# An antibody Fv against an acidic, partly hydrophobic surface

A site that mixes carboxylates with exposed hydrophobic side chains poses a double problem: a binder must cover the nonpolar surface while compensating any charged group that it strips of water. The largely helical site studied here belongs to the polymerase beta nucleotidyltransferase domain-containing protein of Candidatus Nitrosacidococcus.

Target sequence: MLDIQHLQIKFSDGINYLKQNIPDLWSVYVFGSQATGDVWKESDIDLAVLASQPLEELYRYKLQEELIEIFKQEVDLVDLKTVSTVFCMEIINKGQRLFVADSELLDVEFFEDRVFVDYARLNEERAGILTDIYQRGNIY

Starting Fv: VH: EVQLQQSGAELVKPGASVKLSCTASGFIFSTYSMHWVKQRPEQGLEWIGRIDVRNGDIRYDPKFQGKATITADTSSNSAYLQVSSLTSEDTAVYYCARAARGSNVLIYWGQGTSVTVSS VL: DIQMTQTTSSLSASLGDRVTISCRASQDIYDYLNWYQQKPDGTVKLLIYYASKLVSGVPSRFSGSGSGTDYSLTISNLEQEDVATYFCQQSYSEPVTFGGGTKLEIK

Co-folded model of the target and the binder:
Amino acid sequence: MLDIQHLQIKFSDGINYLKQNIPDLWSVYVFGSQATGDVWKESDIDLAVLASQPLEELYRYKLQEELIEIFKQEVDLVDLKTVSTVFCMEIINKGQRLFVADSELLDVEFFEDRVFVDYARLNEERAGILTDIYQRGNIY
Amino acid sequence: EVQLQQSGAELVKPGASVKLSCTASGFIFSTYSMHWVKQRPEQGLEWIGRIDVRNGDIRYDPKFQGKATITADTSSNSAYLQVSSLTSEDTAVYYCARAARGSNVLIYWGQGTSVTVSS
Amino acid sequence: DIQMTQTTSSLSASLGDRVTISCRASQDIYDYLNWYQQKPDGTVKLLIYYASKLVSGVPSRFSGSGSGTDYSLTISNLEQEDVATYFCQQSYSEPVTFGGGTKLEIK
Repeated sequence: MLDIQHLQIKFSDGINYLKQNIPDLWSVYVFGSQATGDVWKESDIDLAVLASQPLEELYRYKLQEELIEIFKQEVDLVDLKTVSTVFCMEIINKGQRLFVADSELLDVEFFEDRVFVDYARLNEERAGILTDIYQRGNIY
Repeated sequence: EVQLQQSGAELVKPGASVKLSCTASGFIFSTYSMHWVKQRPEQGLEWIGRIDVRNGDIRYDPKFQGKATITADTSSNSAYLQVSSLTSEDTAVYYCARAARGSNVLIYWGQGTSVTVSS
Repeated sequence: DIQMTQTTSSLSASLGDRVTISCRASQDIYDYLNWYQQKPDGTVKLLIYYASKLVSGVPSRFSGSGSGTDYSLTISNLEQEDVATYFCQQSYSEPVTFGGGTKLEIK
């Protein structure tokens, strides 16, 4: 398991920027190579945010550009409310949650749990399609 | 939906050990902490300890150090509590609970397991 | 260890009443204070976390207040289903500790 205190210190300036510039920010995650510890010094930074409302796309790009200036590295900023259930699952399960607003803890918890439920439902649908294929041979 | 299903009631003799189980569903078991709470008859709640299933870190209330053993098995989505050297003071209902990630807020509770230690 | 004290061990009130249950911590716990309801059948539910934040699905007649070392749970417009024992709990540090509980009965 990666040392979350190290990651929180490493990304603290970016987290503080996001807290100041996203209304009703709930949580911040790091994912990808930075979360797994398999990094080169100049590896891309992958950050995700969860807020009470989805971010406007142009504003998300503005935040991303400012984060690039803060870290002096390429940054990819993701809004969990606008991406697929599969991508949310990847970020929540394999990433690290670096910040959560104390008063929004259970809203974050319920969002994460809903992603799990939706992901499990998607897997059940896939299993049903595979069962139909086995029973009927080729489906066209 | 999150569910914590606990094992059935136990009647055990003094000096024996008992191992209680708590089987989780509806969430990613390996990313949460599982807690155990004791309640003696007509008494309040006592925290026994927890396991952070993500990293295997275990913490006990000092009163239960050496008395209780908490483990988890990700292949069965189950947490376990073993209580050793049983005495009448161990007669209680034992609850498992899932905490919110990164906190000690106990959001979801199992139904409890009654353990009776009788001579 | 942080001691949590609920000085009232039992409380009897009438339907429709407003009741307040107090909880005191032995040191500042910075609003990391939670309230649980234990029904007579043993079922335990989280009602309030972070001193005052109501859990989704819990009736709005429940509210939490306080700061520092002194916290309260208030139940307005008391209903029969509110017969339970109420526990406060600090989540600031380990070991996690609970108040002794306040048993609420409807007379």

All structures and binding changes described here are computed predictions, not experimental observations. Binder residues carry the label VH or VL, and unlabelled residues belong to the target. Numbering runs sequentially along each chain and follows no antibody scheme. Each candidate is made from and compared with the reference, the best design so far.

## The VH loops and the VL contacts around Asp102 to Leu106

The first candidate is VH Ile28Thr + Asn55Phe. In CDR-H1, VH Ile28 rests against Met89, Asn93 and Phe116, while VH Asn55 in CDR-H2 has no stable contact. Predicted binding strength seems far lower than for the reference, and no reliable pose emerges. The smaller, polar threonine may cover the hydrophobic patch poorly, but this candidate cannot separate the two mutations.

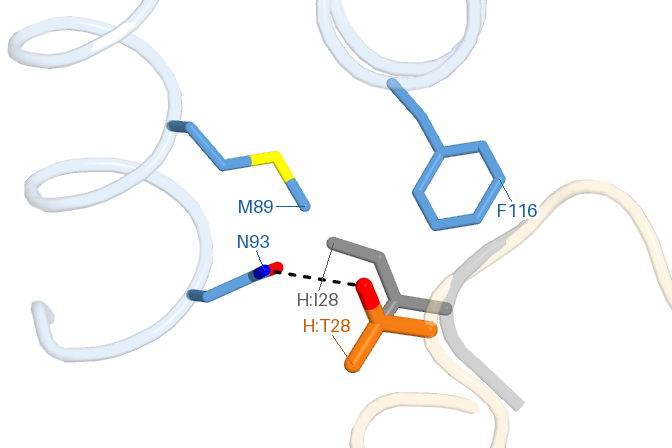
VH Ile28Thr beside Met89, Asn93 and Phe116, with the old side chain gray, the new one orange and target residues blue. Each close-up shows one of several predicted models, with close polar atoms joined by dashes; the text counts only contacts that most of the models share.

VL Tyr32Asn replaces a CDR-L1 tyrosine that lies against Asp102 and hydrogen-bonds to it. Computed affinity is flagged as down. The asparagine makes no lasting contact, although VL Lys53 gains packing against Ser103. Asparagine can donate hydrogen bonds, but is probably too short to reach this carboxylate.

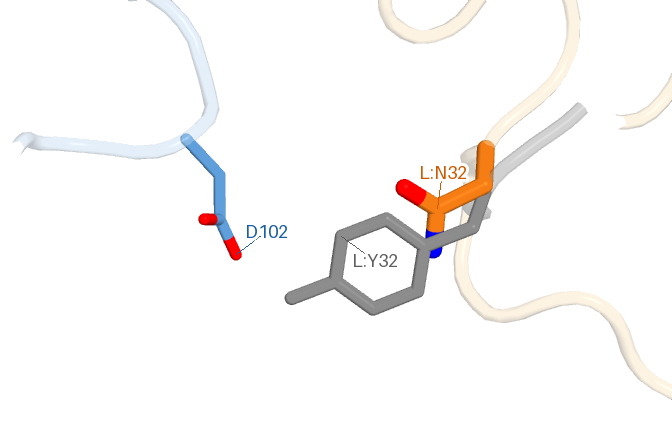
VL Tyr32Asn next to target Asp102.

VL Val55Leu enlarges a CDR-L2 side chain that touches Leu106. According to the model, it likely diminishes binding. Leucine keeps that contact, but hydrogen bonds are lost from VH Tyr108 to Asp113 and from VL Lys53 to the Ser103 backbone. The extra bulk may nudge the partners out of alignment.

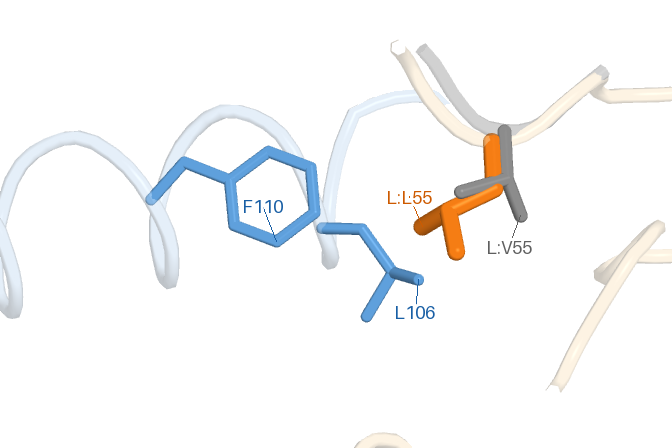
VL Val55Leu with target Leu106 and Phe110.

VH Val105Pro alters a CDR-H3 residue that sits against the target's Leu105. The predicted call is a large reduction in binding, with no dependable placement of the Fv. Proline restricts the backbone and removes its amide hydrogen, so it may distort the loop.

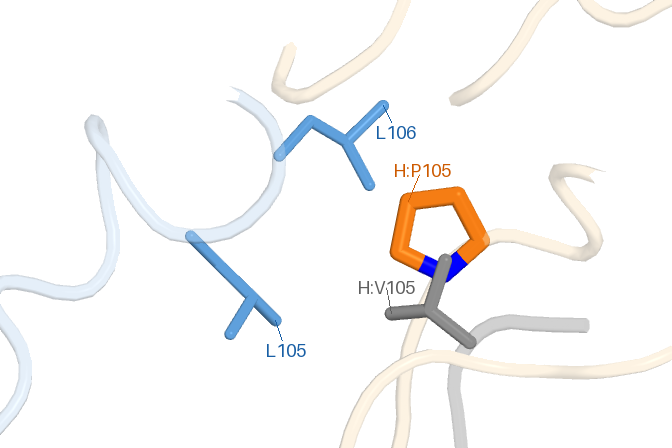
VH Val105Pro with target Leu105 and Leu106.

VL Lys53Tyr replaces a CDR-L2 lysine that forms a salt bridge with Glu104 and a hydrogen bond to the Ser103 backbone. Modelled binding appears weaker than for the reference. Tyrosine merely leans on Ser103, and VL Tyr49 loses its hydrogen bond to the Leu106 backbone. Ring packing seems a poor substitute for a positive charge beside this acidic loop.

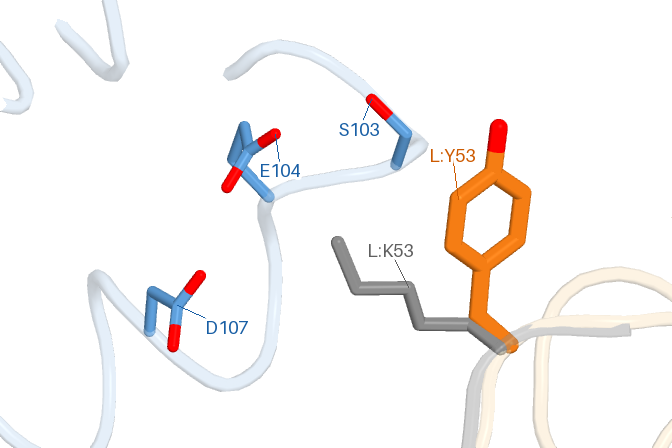
VL Lys53Tyr near target Ser103, Glu104 and Asp107.

VL Val55Phe puts an aromatic ring where valine meets Leu106. Predicted affinity is sharply down, and the complex has no trustworthy pose. Together with the leucine result, this suggests a confined space in which the penalty grows with side-chain size.

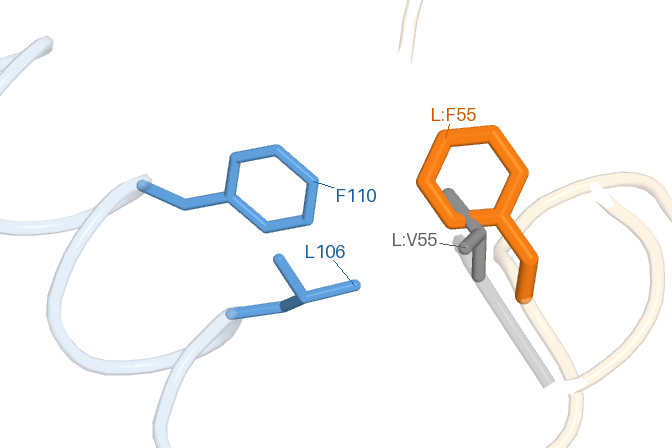
VL Val55Phe with target Leu106 and Phe110.

## The loop flanks and the VL framework

VH Phe27Ser removes a CDR-H1 ring that only grazes Asp113 and Phe116. The model indicates that it likely diminishes binding greatly, and gives no convincing arrangement of the complex. Such light contacts do not explain the loss; the ring may instead support the shape of its own loop.

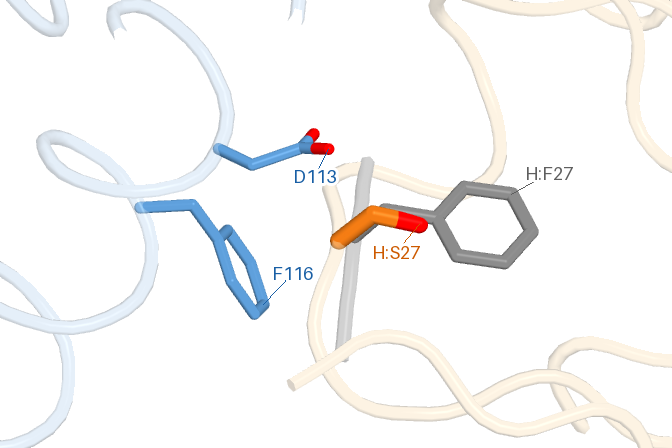
VH Phe27Ser near target Asp113 and Phe116.

VH Arg98Asn changes the base of CDR-H3, where arginine forms salt bridges with Glu109 and Asp113. The prediction is for much weaker binding, and the pose is unresolved. A short, neutral amide probably can neither span these carboxylates nor offset their charge.

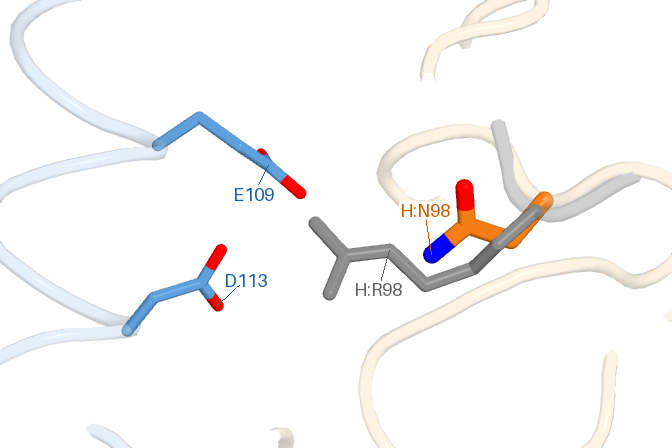
VH Arg98Asn laid onto the earlier design's pose, with target Glu109 and Asp113.

VL Tyr49Arg replaces a framework tyrosine that lies across Ser103, Leu105 and Leu106 and hydrogen-bonds to the backbone of Ser103 and Leu106. Computed binding strength seems far below that of the reference, which is still the starting design. No credible pose is found. Despite the acidic surroundings, a flexible cation apparently cannot reproduce the fit of the ring and its hydroxyl.

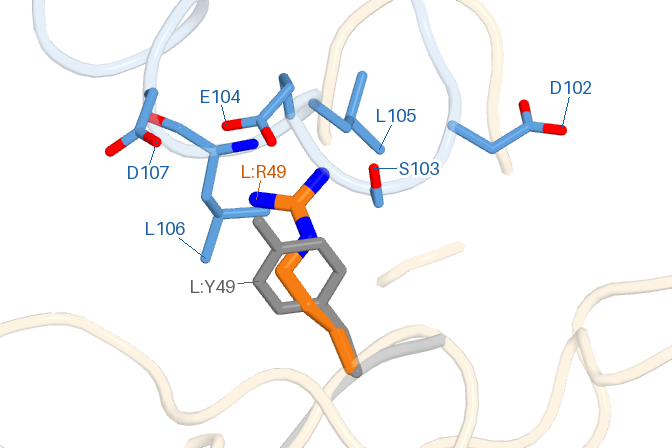
VL Tyr49Arg laid onto the earlier design's pose, alongside target Asp102 to Asp107.

## CDR-H1 and CDR-H3 around Arg97, Glu109 and Phe116

VH Ile28Leu + Arg101Lys combines two conservative mutations. VH Ile28 contacts Met89, Asn93 and Phe116. In CDR-H3, VH Arg101 makes backbone hydrogen bonds to Arg97 and Glu109 and a salt bridge with Glu112, but its charge lies close to that of Arg97. Predicted affinity is up, and this candidate becomes the reference.

Leucine touches the same residues as isoleucine. Lysine keeps the hydrogen bonds and salt bridge, and settles against Arg97 without the close approach of like charges. Reduced repulsion is a plausible cause, as is a better leucine fit, but neither mutation is tested alone.

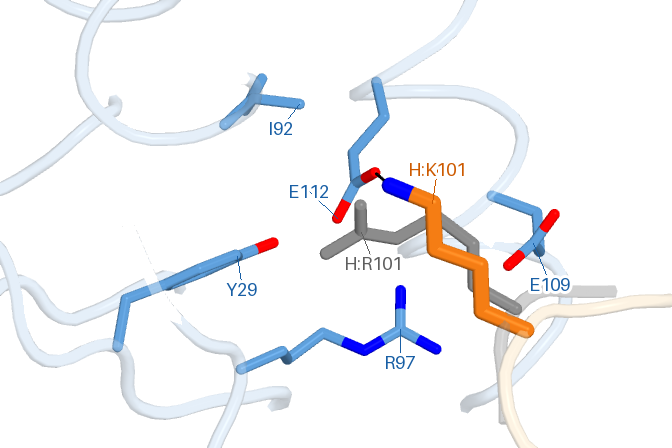
VH Arg101Lys among target Ile92, Arg97, Glu109 and Glu112.

VH Ala100Thr + VL Tyr49Arg changes a CDR-H3 alanine that touches Leu105 and Glu109, along with the framework tyrosine over Ser103, Leu105 and Leu106. By the model's account, the pair likely weakens binding severely, leaving no reliable pose. The VL mutation was very damaging alone and could account for this, so little can be inferred about the threonine.

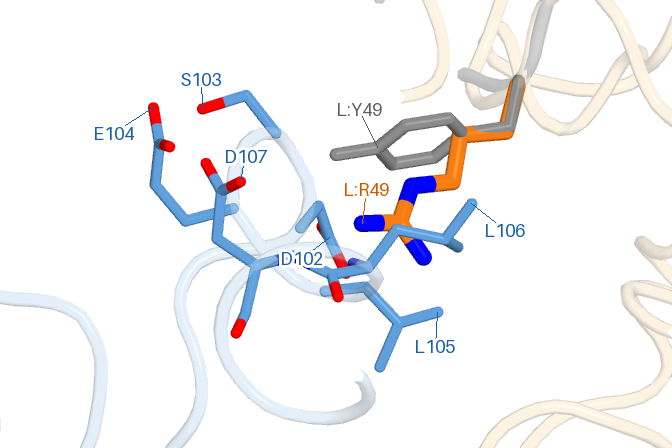
VL Tyr49Arg from the paired candidate, laid onto the earlier design's pose beside target Asp102 to Asp107.

VH Tyr32Lys replaces a CDR-H1 tyrosine that, in the current reference, only brushes Glu109, Glu112 and Asp113. The predicted call is enhanced binding, and the mutation is carried forward. Lysine forms salt bridges with Glu109 and Glu112, although it also approaches the positive Arg97. Meanwhile VH Lys101 gives up its bridge to Glu112, VH Tyr108 its hydrogen bond to Asp113, and VL Tyr49 its contact with Leu105. Placing a cation between the glutamates apparently outweighs these costs.

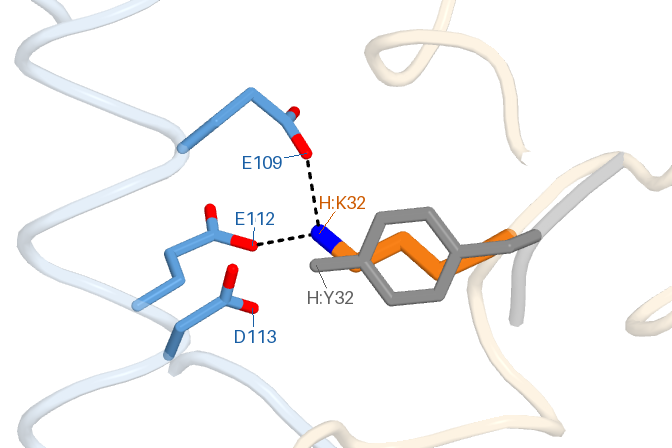
VH Tyr32Lys facing target Glu109, Glu112 and Asp113.

VH Leu28Thr changes only the residue covering Met89, Asn93 and Phe116. Binding in the model seems weaker than for the reference. Threonine scarcely reaches these residues, and the loss comes even though VH Lys32 no longer sits close to Arg97. The patch probably needs a larger nonpolar side chain, consistent with the first candidate.

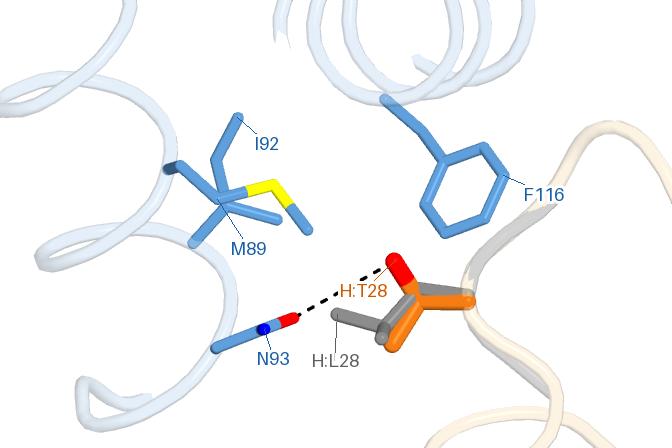
VH Leu28Thr with target Met89, Ile92, Asn93 and Phe116.

VH Ala100Ser adds a hydroxyl to the alanine lying against Leu105 and Glu109. Computed affinity registers as up, making this the new reference. Serine preserves the packing and adds hydrogen bonds to Arg97 and Glu109, while VH Lys101 loses its packing against Arg97 and its backbone hydrogen bond to Glu109. The hydroxyl likely satisfies nearby charged groups with little added bulk.

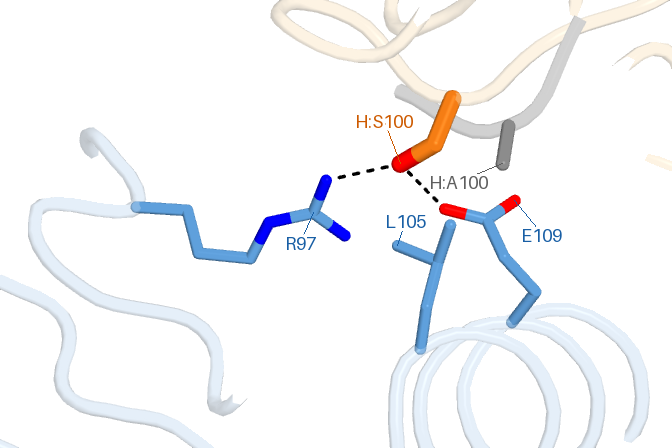
VH Ala100Ser among target Arg97, Leu105 and Glu109.

## The VH edge around Asn93

VH Arg54Asn shortens a CDR-H2 residue that hydrogen-bonds to the Asn93 backbone. The model suggests essentially no effect on binding, and the reference keeps arginine. Asparagine has no persistent contact, so the original bond probably contributes little, perhaps because water can replace it.

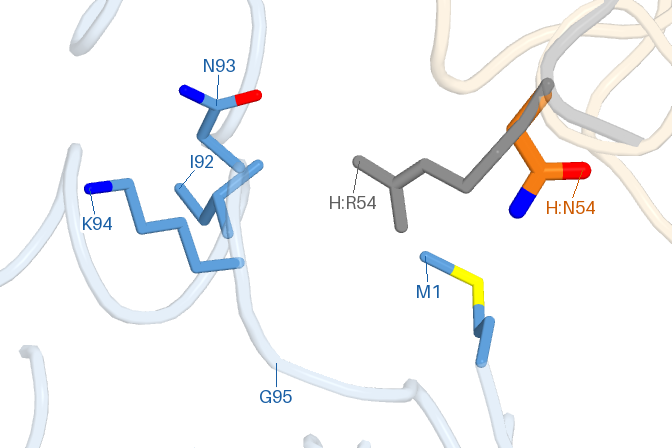
VH Arg54Asn near target Ile92, Asn93, Lys94 and Gly95.

VH Leu28Phe + Ala99Ser alters the leucine on Met89, Asn93 and Phe116, and a CDR-H3 alanine with no stable target contact. The predicted verdict is little change, so neither mutation is kept. Phenylalanine additionally reaches Ile92 and Val115, the new serine makes no lasting contact, and VH Ser100 loses its packing against Leu105. Gains and losses may cancel.

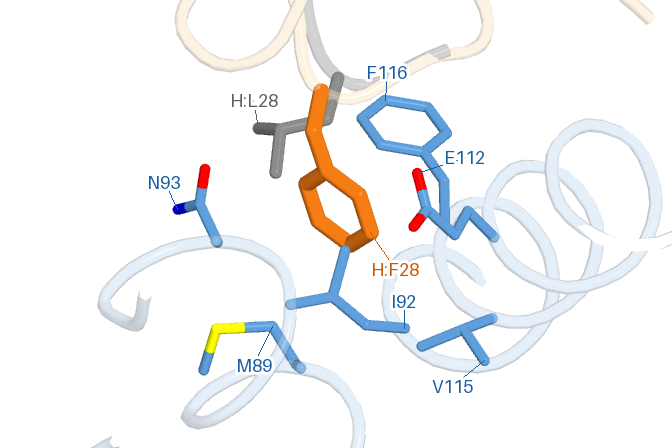
VH Leu28Phe from the paired candidate, with target Met89, Ile92, Asn93, Val115 and Phe116.

VH Leu28Phe alone replaces the same leucine against Met89, Asn93 and Phe116. Predicted binding strength seems level with the reference, which is retained. The ring again extends to Ile92 and Val115. Across the interface, VL Ser56 gains contact with Phe110, but VL Leu46 and VL Val55 lose Leu106. Wider coverage at one end may shift the Fv enough to cost packing at the other.

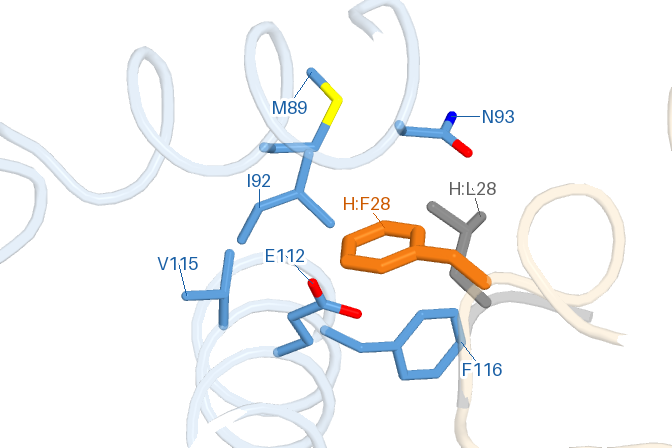
VH Leu28Phe alone, with target Met89, Ile92, Asn93, Val115 and Phe116.

## The interface as a whole

The best design is VH Ile28Leu + Tyr32Lys + Ala100Ser + Arg101Lys, with VL unchanged. It is predicted to bind far better than the starting Fv, and its interface is modelled with confidence.

Final Fv: VH: EVQLQQSGAELVKPGASVKLSCTASGFLFSTKSMHWVKQRPEQGLEWIGRIDVRNGDIRYDPKFQGKATITADTSSNSAYLQVSSLTSEDTAVYYCARASKGSNVLIYWGQGTSVTVSS VL: DIQMTQTTSSLSASLGDRVTISCRASQDIYDYLNWYQQKPDGTVKLLIYYASKLVSGVPSRFSGSGSGTDYSLTISNLEQEDVATYFCQQSYSEPVTFGGGTKLEIK

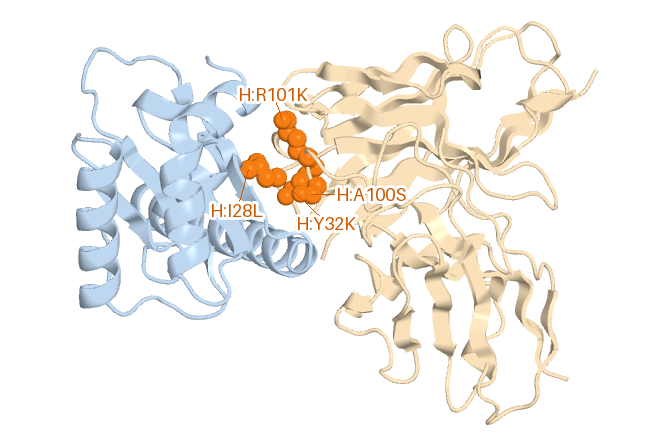
The final complex, with the target pale blue, the binder pale orange and side chains that differ from the start as orange spheres.

The predictions favor positive charges placed where they can pair directly with target carboxylates: VH Arg98 with Glu109 and Asp113, VH Lys32 with Glu109 and Glu112, and VL Lys53 with Glu104. Beside Arg97 and Glu109 they favor the small hydroxyl side chain of VH Ser100. VH Lys101 is compatible with this region, although its benefit is seen only together with VH Leu28.

The nonpolar surfaces call for side chains of matched size. Met89 and Phe116 favor a substantial hydrophobic residue at VH position 28, where leucine suffices and phenylalanine brings no net gain. Leu105 and Leu106 are covered by VH Val105, VH Ile107 and the compact VL Val55. Along the neighbouring target loop, VL Tyr32 and VL Tyr49 each combine ring packing with hydrogen bonding.

The predictions argue against removing those tyrosines or VH Phe27, neutralizing VH Arg98 or VL Lys53, enlarging VL Val55, and placing threonine at VH position 28 or proline at VH position 105. Even on this acidic surface, added positive charge is favored where it replaces a weak contact and finds a partner, and disfavored where it displaces a well-fitted ring.